Interviewer: How does a binder grip a greasy patch edged with acidic side chains? That is the problem at this site on an anti-anti-sigma factor from Carboxydocella.

The target sequence is: MLQVEKERLGERALIKISGALDLGTADAFKQQLVPLLLGETEVVFNFCGVKFIDSTGMGAVLDFLEELTLLGVTVTGWEIGPTLFEILQLLGMVVPAENGWVLKATDKEIPLALVCRDQ

The starting nanobody is: QVQLQESGGGLVQAGGSLRLSCAASGSTPIFIASGWYRQAPGKQRELLASIRSDGTTKYADSVKDRFTISRDNAKNTVYLQINSLKPEDTAVYYCNSLYLNSNGYLSTYWGQGTQVTVSS

Folding the sequences together gives this model.
């Protein structure tokens, strides 16, 4: 089951995603996000509640990051849990930067705002 | 359920070499990637080297010319050859491996660690 919530983070939106990112939820992920992003210009994504992910779910997130430019939305940061951090690091998608870590999922580098503690 | 067992650590003189092994056991899902990390006392754990199922490898700059990661697919074992060892390489070395489980989810598994101590 995938859950997506929006909260106000000052002038930005915080989009919280929890549950499973997989073949069964990949389309729902995109479908739930588009309406929440209408009218937003800057967002932070929080994946701390994602406990399960497969290759289809990972691909859906990465593809959607490319689509955000067409929606006029800038992702200003990521908040991810230790399991997702380890997966991305082992895949070469999270790399060190001058002031912490960045996600190198596409042609863009997105700062990692927080590595969440285990819950 | 995957369990990882590191071995090959120990005490070694500066300039020496060790070969660390990370053997996977239990239910054997599909291997995706593995990495060797180390953690010295009072420091954060750092990724040293990674290998993907297609054979692609990456290395931290600090170890790039001295360490080599490899995998024996038939034995489900990942190796780290550590050469030209220096006292600053003293740490507990850990493997972490990424698998695609039978339920379709990606999971990481850690080993227990193996101590490497380099004397001057």
């Amino acid at each position: 089951m995938l859950q997506v919530e929006k909260e106000r983070l000052g002038e930005r939106a915080l989009i919280k995603i929890s549950g499973a990112l997989d073949l069964g939820t990949a389309d729902a992920f995109k479908q739930q996000l588009v309406p929440l992003l209408l009218g937003e210009t800057e967002v932070v994504f929080n994946f701390c509640g994602v406990k399960f992910i497969d290759s289809t779910g990972m691909g859906a997130v990465l593809d959607f990051l490319e689509e955000l430019t067409l929606l006029g939305v800038t992702v200003t940061g990521w908040e991810i849990g230790p399991t997702l951090f380890e997966i991305l690091q082992l895949l070469g998608m999270v790399v060190p930067a001058e002031n912490g870590w960045v996600l190198k999922a596409t042609d863009k580098e997105i700062p990692l705002a927080l590595v969440c503690r285990d819950q | 359920q995957v369990q990882l067992q590191e071995s090959g650590g120990g005490l070694v003189q500066a300039g020496g070499s060790l070969r660390l092994s990370c053997a996977a056991s239990g239910s054997t899902p599909i291997f995706i990637a593995s990495g060797w990390y180390r953690q010295a006392p009072g420091k954060q754990r750092e990724l040293l080297a990674s290998i993907r199922s297609d054979g692609t490898t990456k290395y931290a700059d600090s170890v790039k010319d001295r360490f080599t990661i490899s995998r024996d697919n038939a034995k489900n074992t990942v190796y780290l050859q550590i050469n030209s060892l220096k006292p600053e390489d003293t740490a507990v070395y850990y493997c972490n491996s990424l698998y695609l489980n039978s339920n379709g989810y990606l999971s990481t598994y850690w080993g227990q660690g193996t101590q490497v101590t380099v004397s001057s």

Designer: It must cover hydrocarbon while leaving the charges with water or hydrogen-bond partners. All structures and outcomes here are computed predictions, not measurements. Numbering is sequential, without an antibody scheme, and each variant mutates the template, the best nanobody so far.

Interviewer: Take lysine 58 to histidine, asparagine 96 to tryptophan and threonine 108 to tyrosine.

Designer: Lys58 grazes the target's Gly92. Asn96 and Thr108 hydrogen-bond to its Glu86, and Thr108 also touches its Ile87. The variant scores below the template, with no reliable pose. The larger rings may crowd the glutamate.

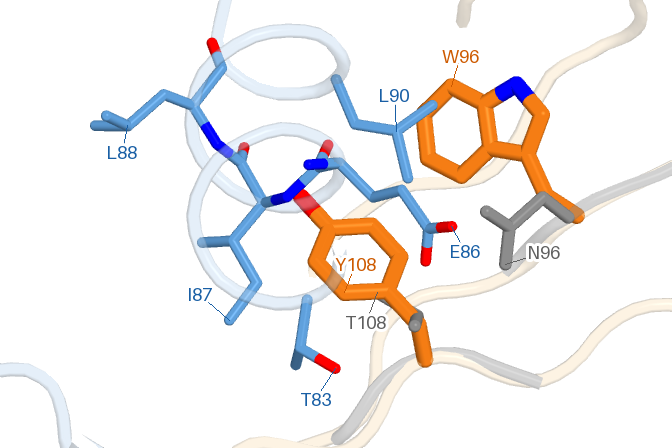
Threonine 108 to tyrosine and asparagine 96 to tryptophan are overlaid on the template pose, old side chains gray, new ones orange, and target residues, including Glu86 and Ile87, blue. Each close-up shows one of several predicted models, with close polar atoms joined by dashes; a bond that most other predictions lack is treated as absent in the text.

Interviewer: What about asparagine 101 to aspartate, asparagine 103 to arginine and leucine 106 to phenylalanine, all in CDR3?

Designer: Neither asparagine has a lasting contact. Leu106 shares a backbone hydrogen bond with the target's Ile53 and lies against its Asp54 and Ile87. Predicted affinity rises sharply, making this the template. Phe106 keeps those contacts and adds the target's Ser55 and Leu91, while binder Arg52 and Leu98 also gain contacts. The ring probably fills the hydrophobic patch better, though three mutations arrive together.

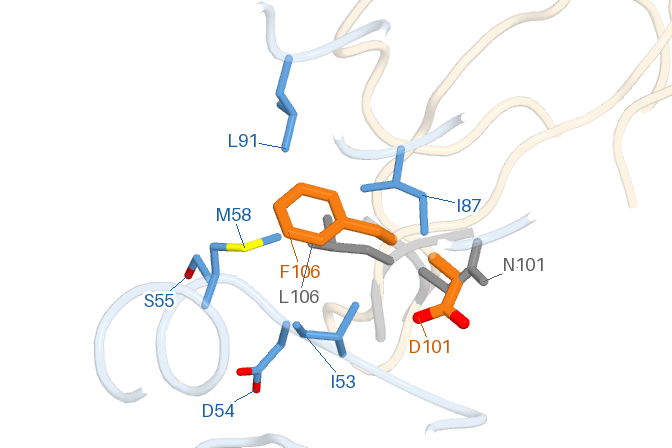
Leucine 106 to phenylalanine and asparagine 101 to aspartate appear with target Ile53, Ser55, Ile87 and Leu91.

Interviewer: And serine 50 to aspartate, lysine 58 to leucine and phenylalanine 106 to leucine?

Designer: Ser50 has no regular partner, Lys58 brushes the target's Gly92, and Phe106 covers the patch. This scores far below the template and lacks a dependable pose. An awkwardly placed charge might compound the loss of the ring.

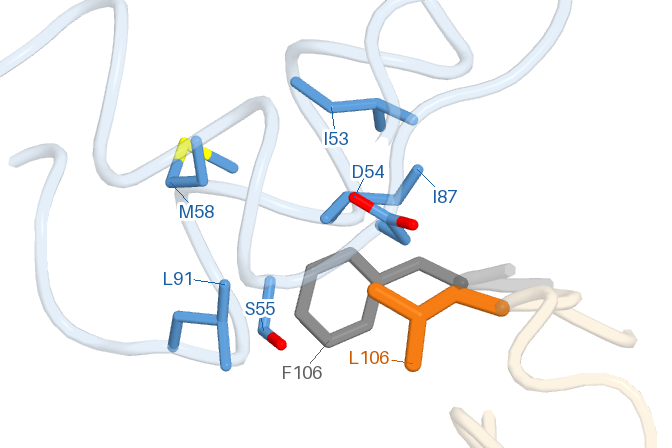
Phenylalanine 106 to leucine is overlaid on the template pose near target Ile53, Ile87 and Leu91.

Interviewer: How do threonine 28 to serine and arginine 52 to leucine fare?

Designer: Thr28 makes no consistent contact; Arg52, in CDR2, hydrogen-bonds to the backbone of the target's Leu91. The variant scores above the template and replaces it. Leu52 only skims the target's Leu90 and Leu91, and Phe106 trades target Leu91 for Met58. A nonpolar residue may suit those leucines, but its effect is not isolated.

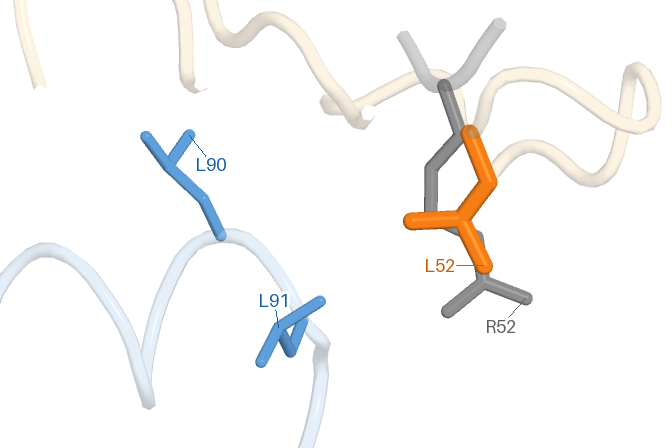
Arginine 52 to leucine sits beside target Leu90 and Leu91.

Interviewer: Consider proline 29 to phenylalanine, serine 102 to proline and phenylalanine 106 to leucine.

Designer: Of these, only Phe106 steadily engages the target. Predicted affinity falls. Leu106 retains the backbone bond but loses the target's Ser55 and Met58, suggesting that it covers too little surface.

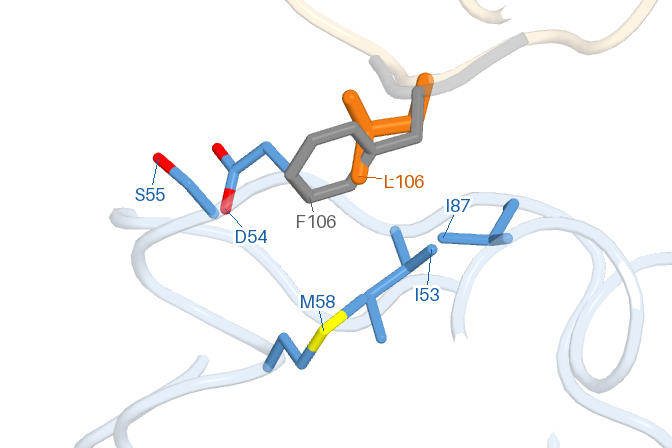
Phenylalanine 106 to leucine is drawn with target Ile53, Ser55 and Met58.

Interviewer: What happens with leucine 52 to aspartate and glycine 104 to isoleucine?

Designer: Leu52 lightly meets the target's Leu90 and Leu91, and Gly104 its Asp54 and Ser55. Predicted affinity falls steeply. Asp52 finds no stable partner, and Ile104 merely grazes target Asp54. A carboxylate beside leucines could be costly, as could restricting the loop at its glycine.

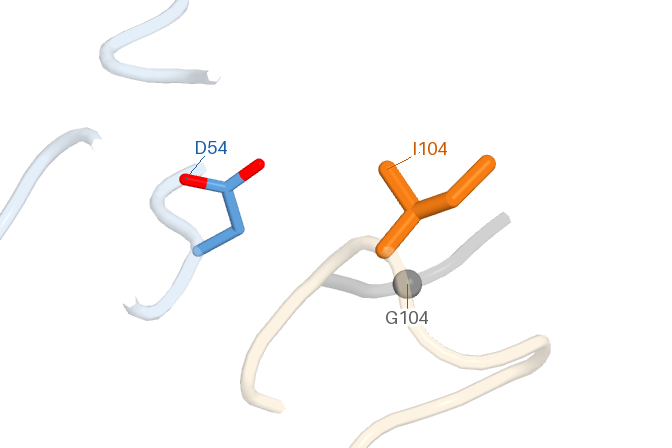
Glycine 104 to isoleucine appears beside target Asp54.

Interviewer: And arginine 103 to asparagine, glycine 104 to asparagine and phenylalanine 106 to arginine?

Designer: In this template Arg103 rests on the target's Phe52, with Gly104 bordering the patch that Phe106 covers. The variant scores far below it, without a trustworthy pose. Burying arginine's charge among hydrophobic residues is a plausible cause.

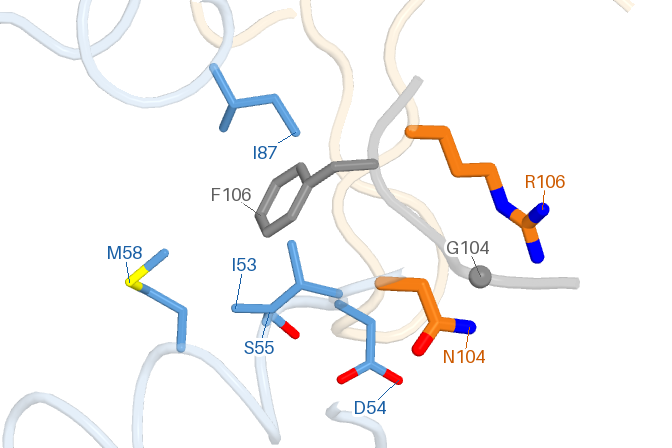
Phenylalanine 106 to arginine and glycine 104 to asparagine are shown with target Ile53, Asp54 and Met58.

Interviewer: Take leucine 52 to lysine, lysine 58 to asparagine and phenylalanine 106 to leucine.

Designer: Leu52 and Lys58 skim the target from Leu90 to Gly92, while Phe106 occupies the patch. Predicted affinity falls. Lys52 hydrogen-bonds to the target's Leu91 backbone, and binder Asn96 to its Glu86, but Leu106 loses its Asp54, Ser55 and Met58. The added bonds apparently cannot offset the lost packing.

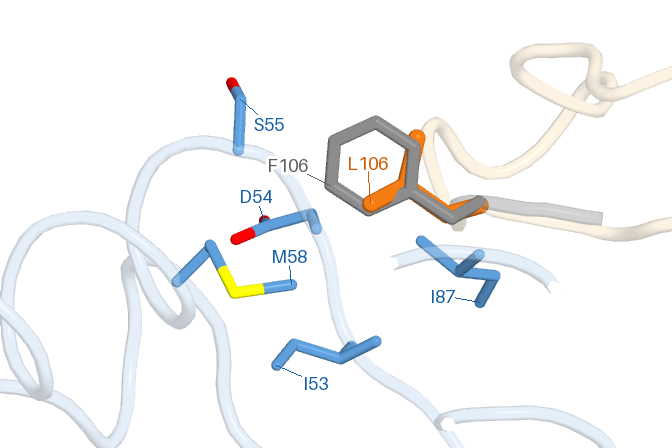
Phenylalanine 106 to leucine lies among target Asp54, Ser55 and Met58.

Interviewer: What of asparagine 96 to glycine, glycine 104 to tyrosine and tyrosine 105 to lysine?

Designer: Asn96 touches the target's Leu90, and Gly104 brushes its Asp54 and Ser55. Tyr105 hydrogen-bonds to its Asp22 and lies across its Phe52, Ile53 and Asp54. This scores far below the template, and no convincing pose emerges. Lysine could pair with an aspartate but probably cannot replace the ring's broad face.

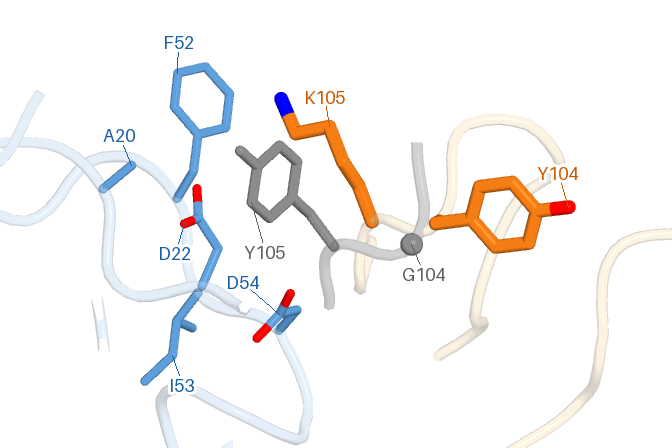
Tyrosine 105 to lysine and glycine 104 to tyrosine are overlaid on the template pose near target Asp22 and Phe52.

Interviewer: How about proline 29 to asparagine with phenylalanine 106 to leucine?

Designer: Pro29 has no persistent contact; Phe106 reaches across the patch to the target's Ser55 and Met58. Predicted affinity falls. Leu106 misses both and Asn29 stays unengaged, so the missing ring is the likeliest explanation.

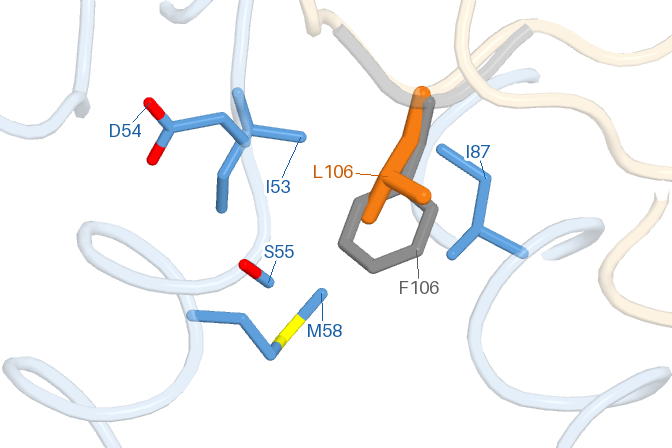
Phenylalanine 106 to leucine faces target Ser55, Met58 and Ile87.

Interviewer: And leucine 98 to tyrosine with tyrosine 105 to histidine?

Designer: Leu98 nestles against the target's helical Ile87 and Leu91, while Tyr105 bridges its Asp22 and Phe52. Predicted affinity falls a long way, leaving the pose uncertain. Tyrosine may be too bulky against the helix, and histidine too short for the bridge.

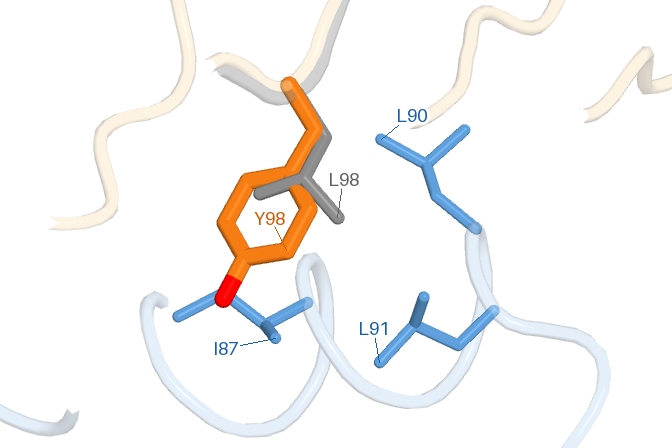
Leucine 98 to tyrosine is overlaid on the template pose beside target Ile87, Leu90 and Leu91.

Interviewer: Consider serine 34 to arginine, serine 97 to aspartate and phenylalanine 106 to threonine.

Designer: Both serines just reach the target's Leu90, and Phe106 spans the patch. The variant scores far below the template, with no clear pose. I suspect both the new charges near a leucine and threonine's small surface.

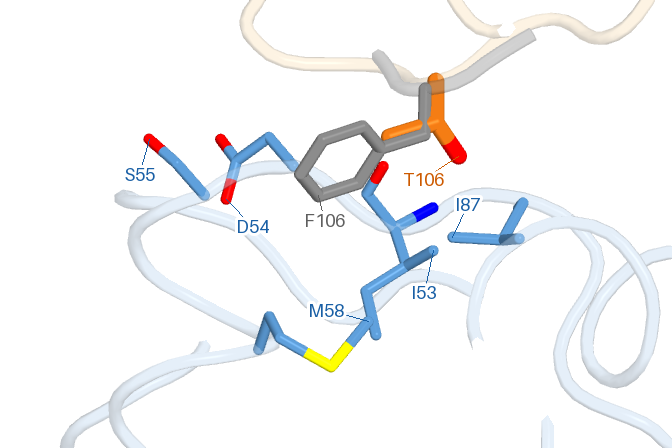
Phenylalanine 106 to threonine is overlaid on the template pose near target Ile53, Met58 and Ile87.

Interviewer: What about isoleucine 30 to threonine, serine 34 to threonine and leucine 100 to alanine?

Designer: Ser34 grazes the target's Leu90; the others lack regular partners. Predicted affinity rises, and this becomes the template. Thr34 still only grazes that leucine, while binder Ala33 and Tyr37 lose their packing against it. The contacts do not explain the gain.

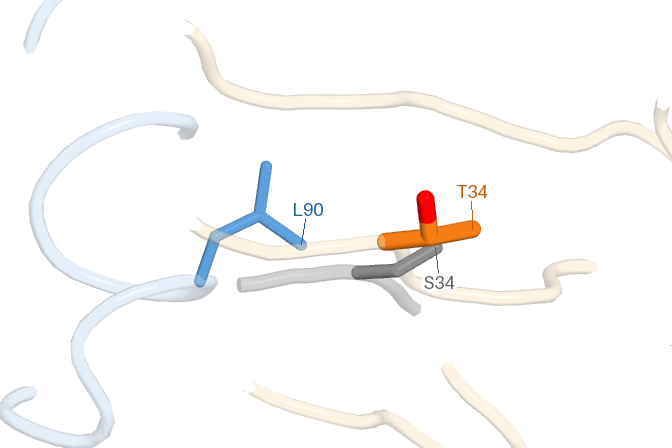
Serine 34 to threonine appears next to target Leu90.

Interviewer: And leucine 98 to valine, tyrosine 105 to valine and threonine 108 to serine?

Designer: Leu98 contacts the target's Ile87, Leu90 and Leu91, Tyr105 its loops around Asp22 and Phe52, and Thr108 its Glu86. This scores far below the template and cannot be placed reliably. The shorter hydrophobic side chains probably leave gaps.

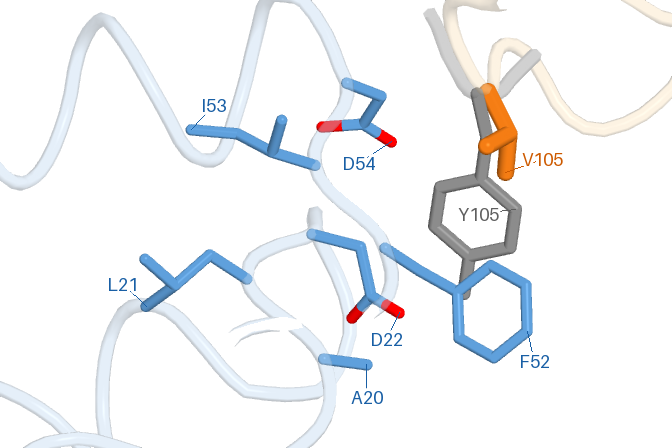
Tyrosine 105 to valine is overlaid on the template pose near target Asp22, Phe52 and Ile53.

Interviewer: Take asparagine 96 to glycine, tyrosine 105 to serine and phenylalanine 106 to leucine.

Designer: Asn96 brushes the target's Glu86 and Leu90, and both rings lie against its Ile53 and Asp54. Predicted affinity falls heavily, with no credible pose. Removing both rings likely strips away much of the interface.

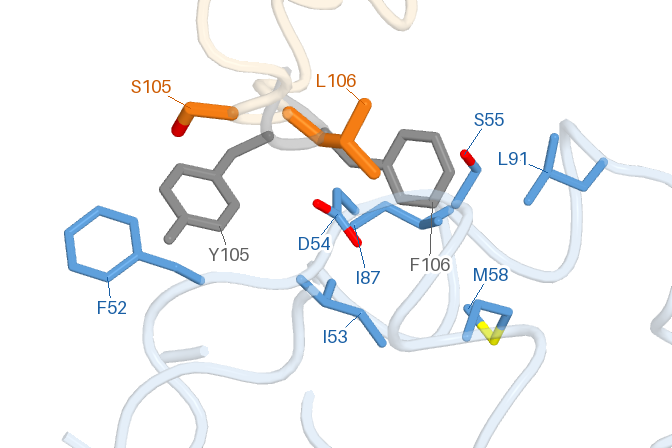
Phenylalanine 106 to leucine and tyrosine 105 to serine are overlaid on the template pose beside target Phe52, Ile53 and Met58.

Interviewer: How do serine 102 to glycine and serine 107 to glutamine fare?

Designer: Neither serine holds a lasting contact. The variant scores about level with the template, which stays. The replacements find no partners either, which may explain the tolerance.

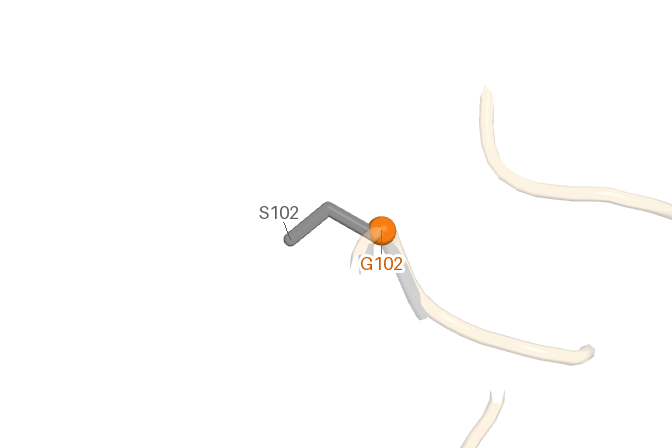
Serine 102 to glycine is shown with no target residue near enough to draw.

Interviewer: Which design comes out best overall?

Designer: The current template, which scores far above the start. It carries Ser28, Thr30, Thr34, Leu52, Ala100, Asp101, Arg103 and Phe106.

Its sequence is: QVQLQESGGGLVQAGGSLRLSCAASGSSPTFIATGWYRQAPGKQRELLASILSDGTTKYADSVKDRFTISRDNAKNTVYLQINSLKPEDTAVYYCNSLYADSRGYFSTYWGQGTQVTVSS

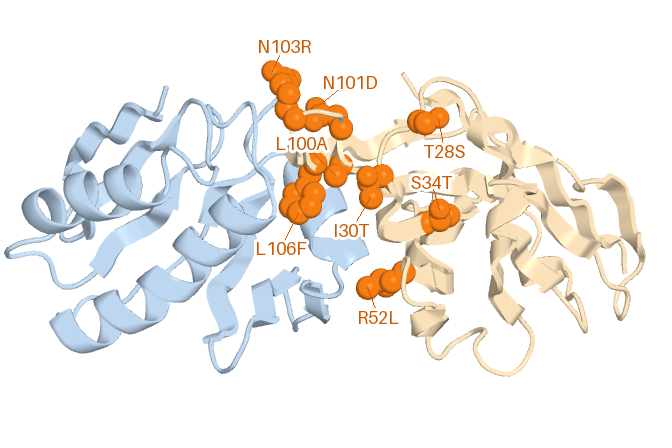
The final complex shows the target in pale blue, the binder in pale orange, and side chains that differ from the start as orange spheres.

Interviewer: So what does this target want from a binder?

Designer: The predictions favor neighboring aromatic rings in CDR3. Tyr105 covers the target's Phe52 and hydrogen-bonds to its Asp22. Phe106, the best-supported choice, bonds to the target's Ile53 backbone and reaches its Met58, Ile87 and Leu91. Along the target's helix, the binder offers a medium-sized aliphatic residue, Leu98, and hydrogen-bond partners: Thr108 and framework Trp110 for target Glu86, and framework Tyr37 for target Gln89, which binder Leu47 also touches.

The predictions disfavor variants that shrink either ring or swap it for a charge, resize Leu98, enlarge Gly104, or put acidic residues beside the target's leucines. Those mutations come in combinations, so each individual warning remains an inference.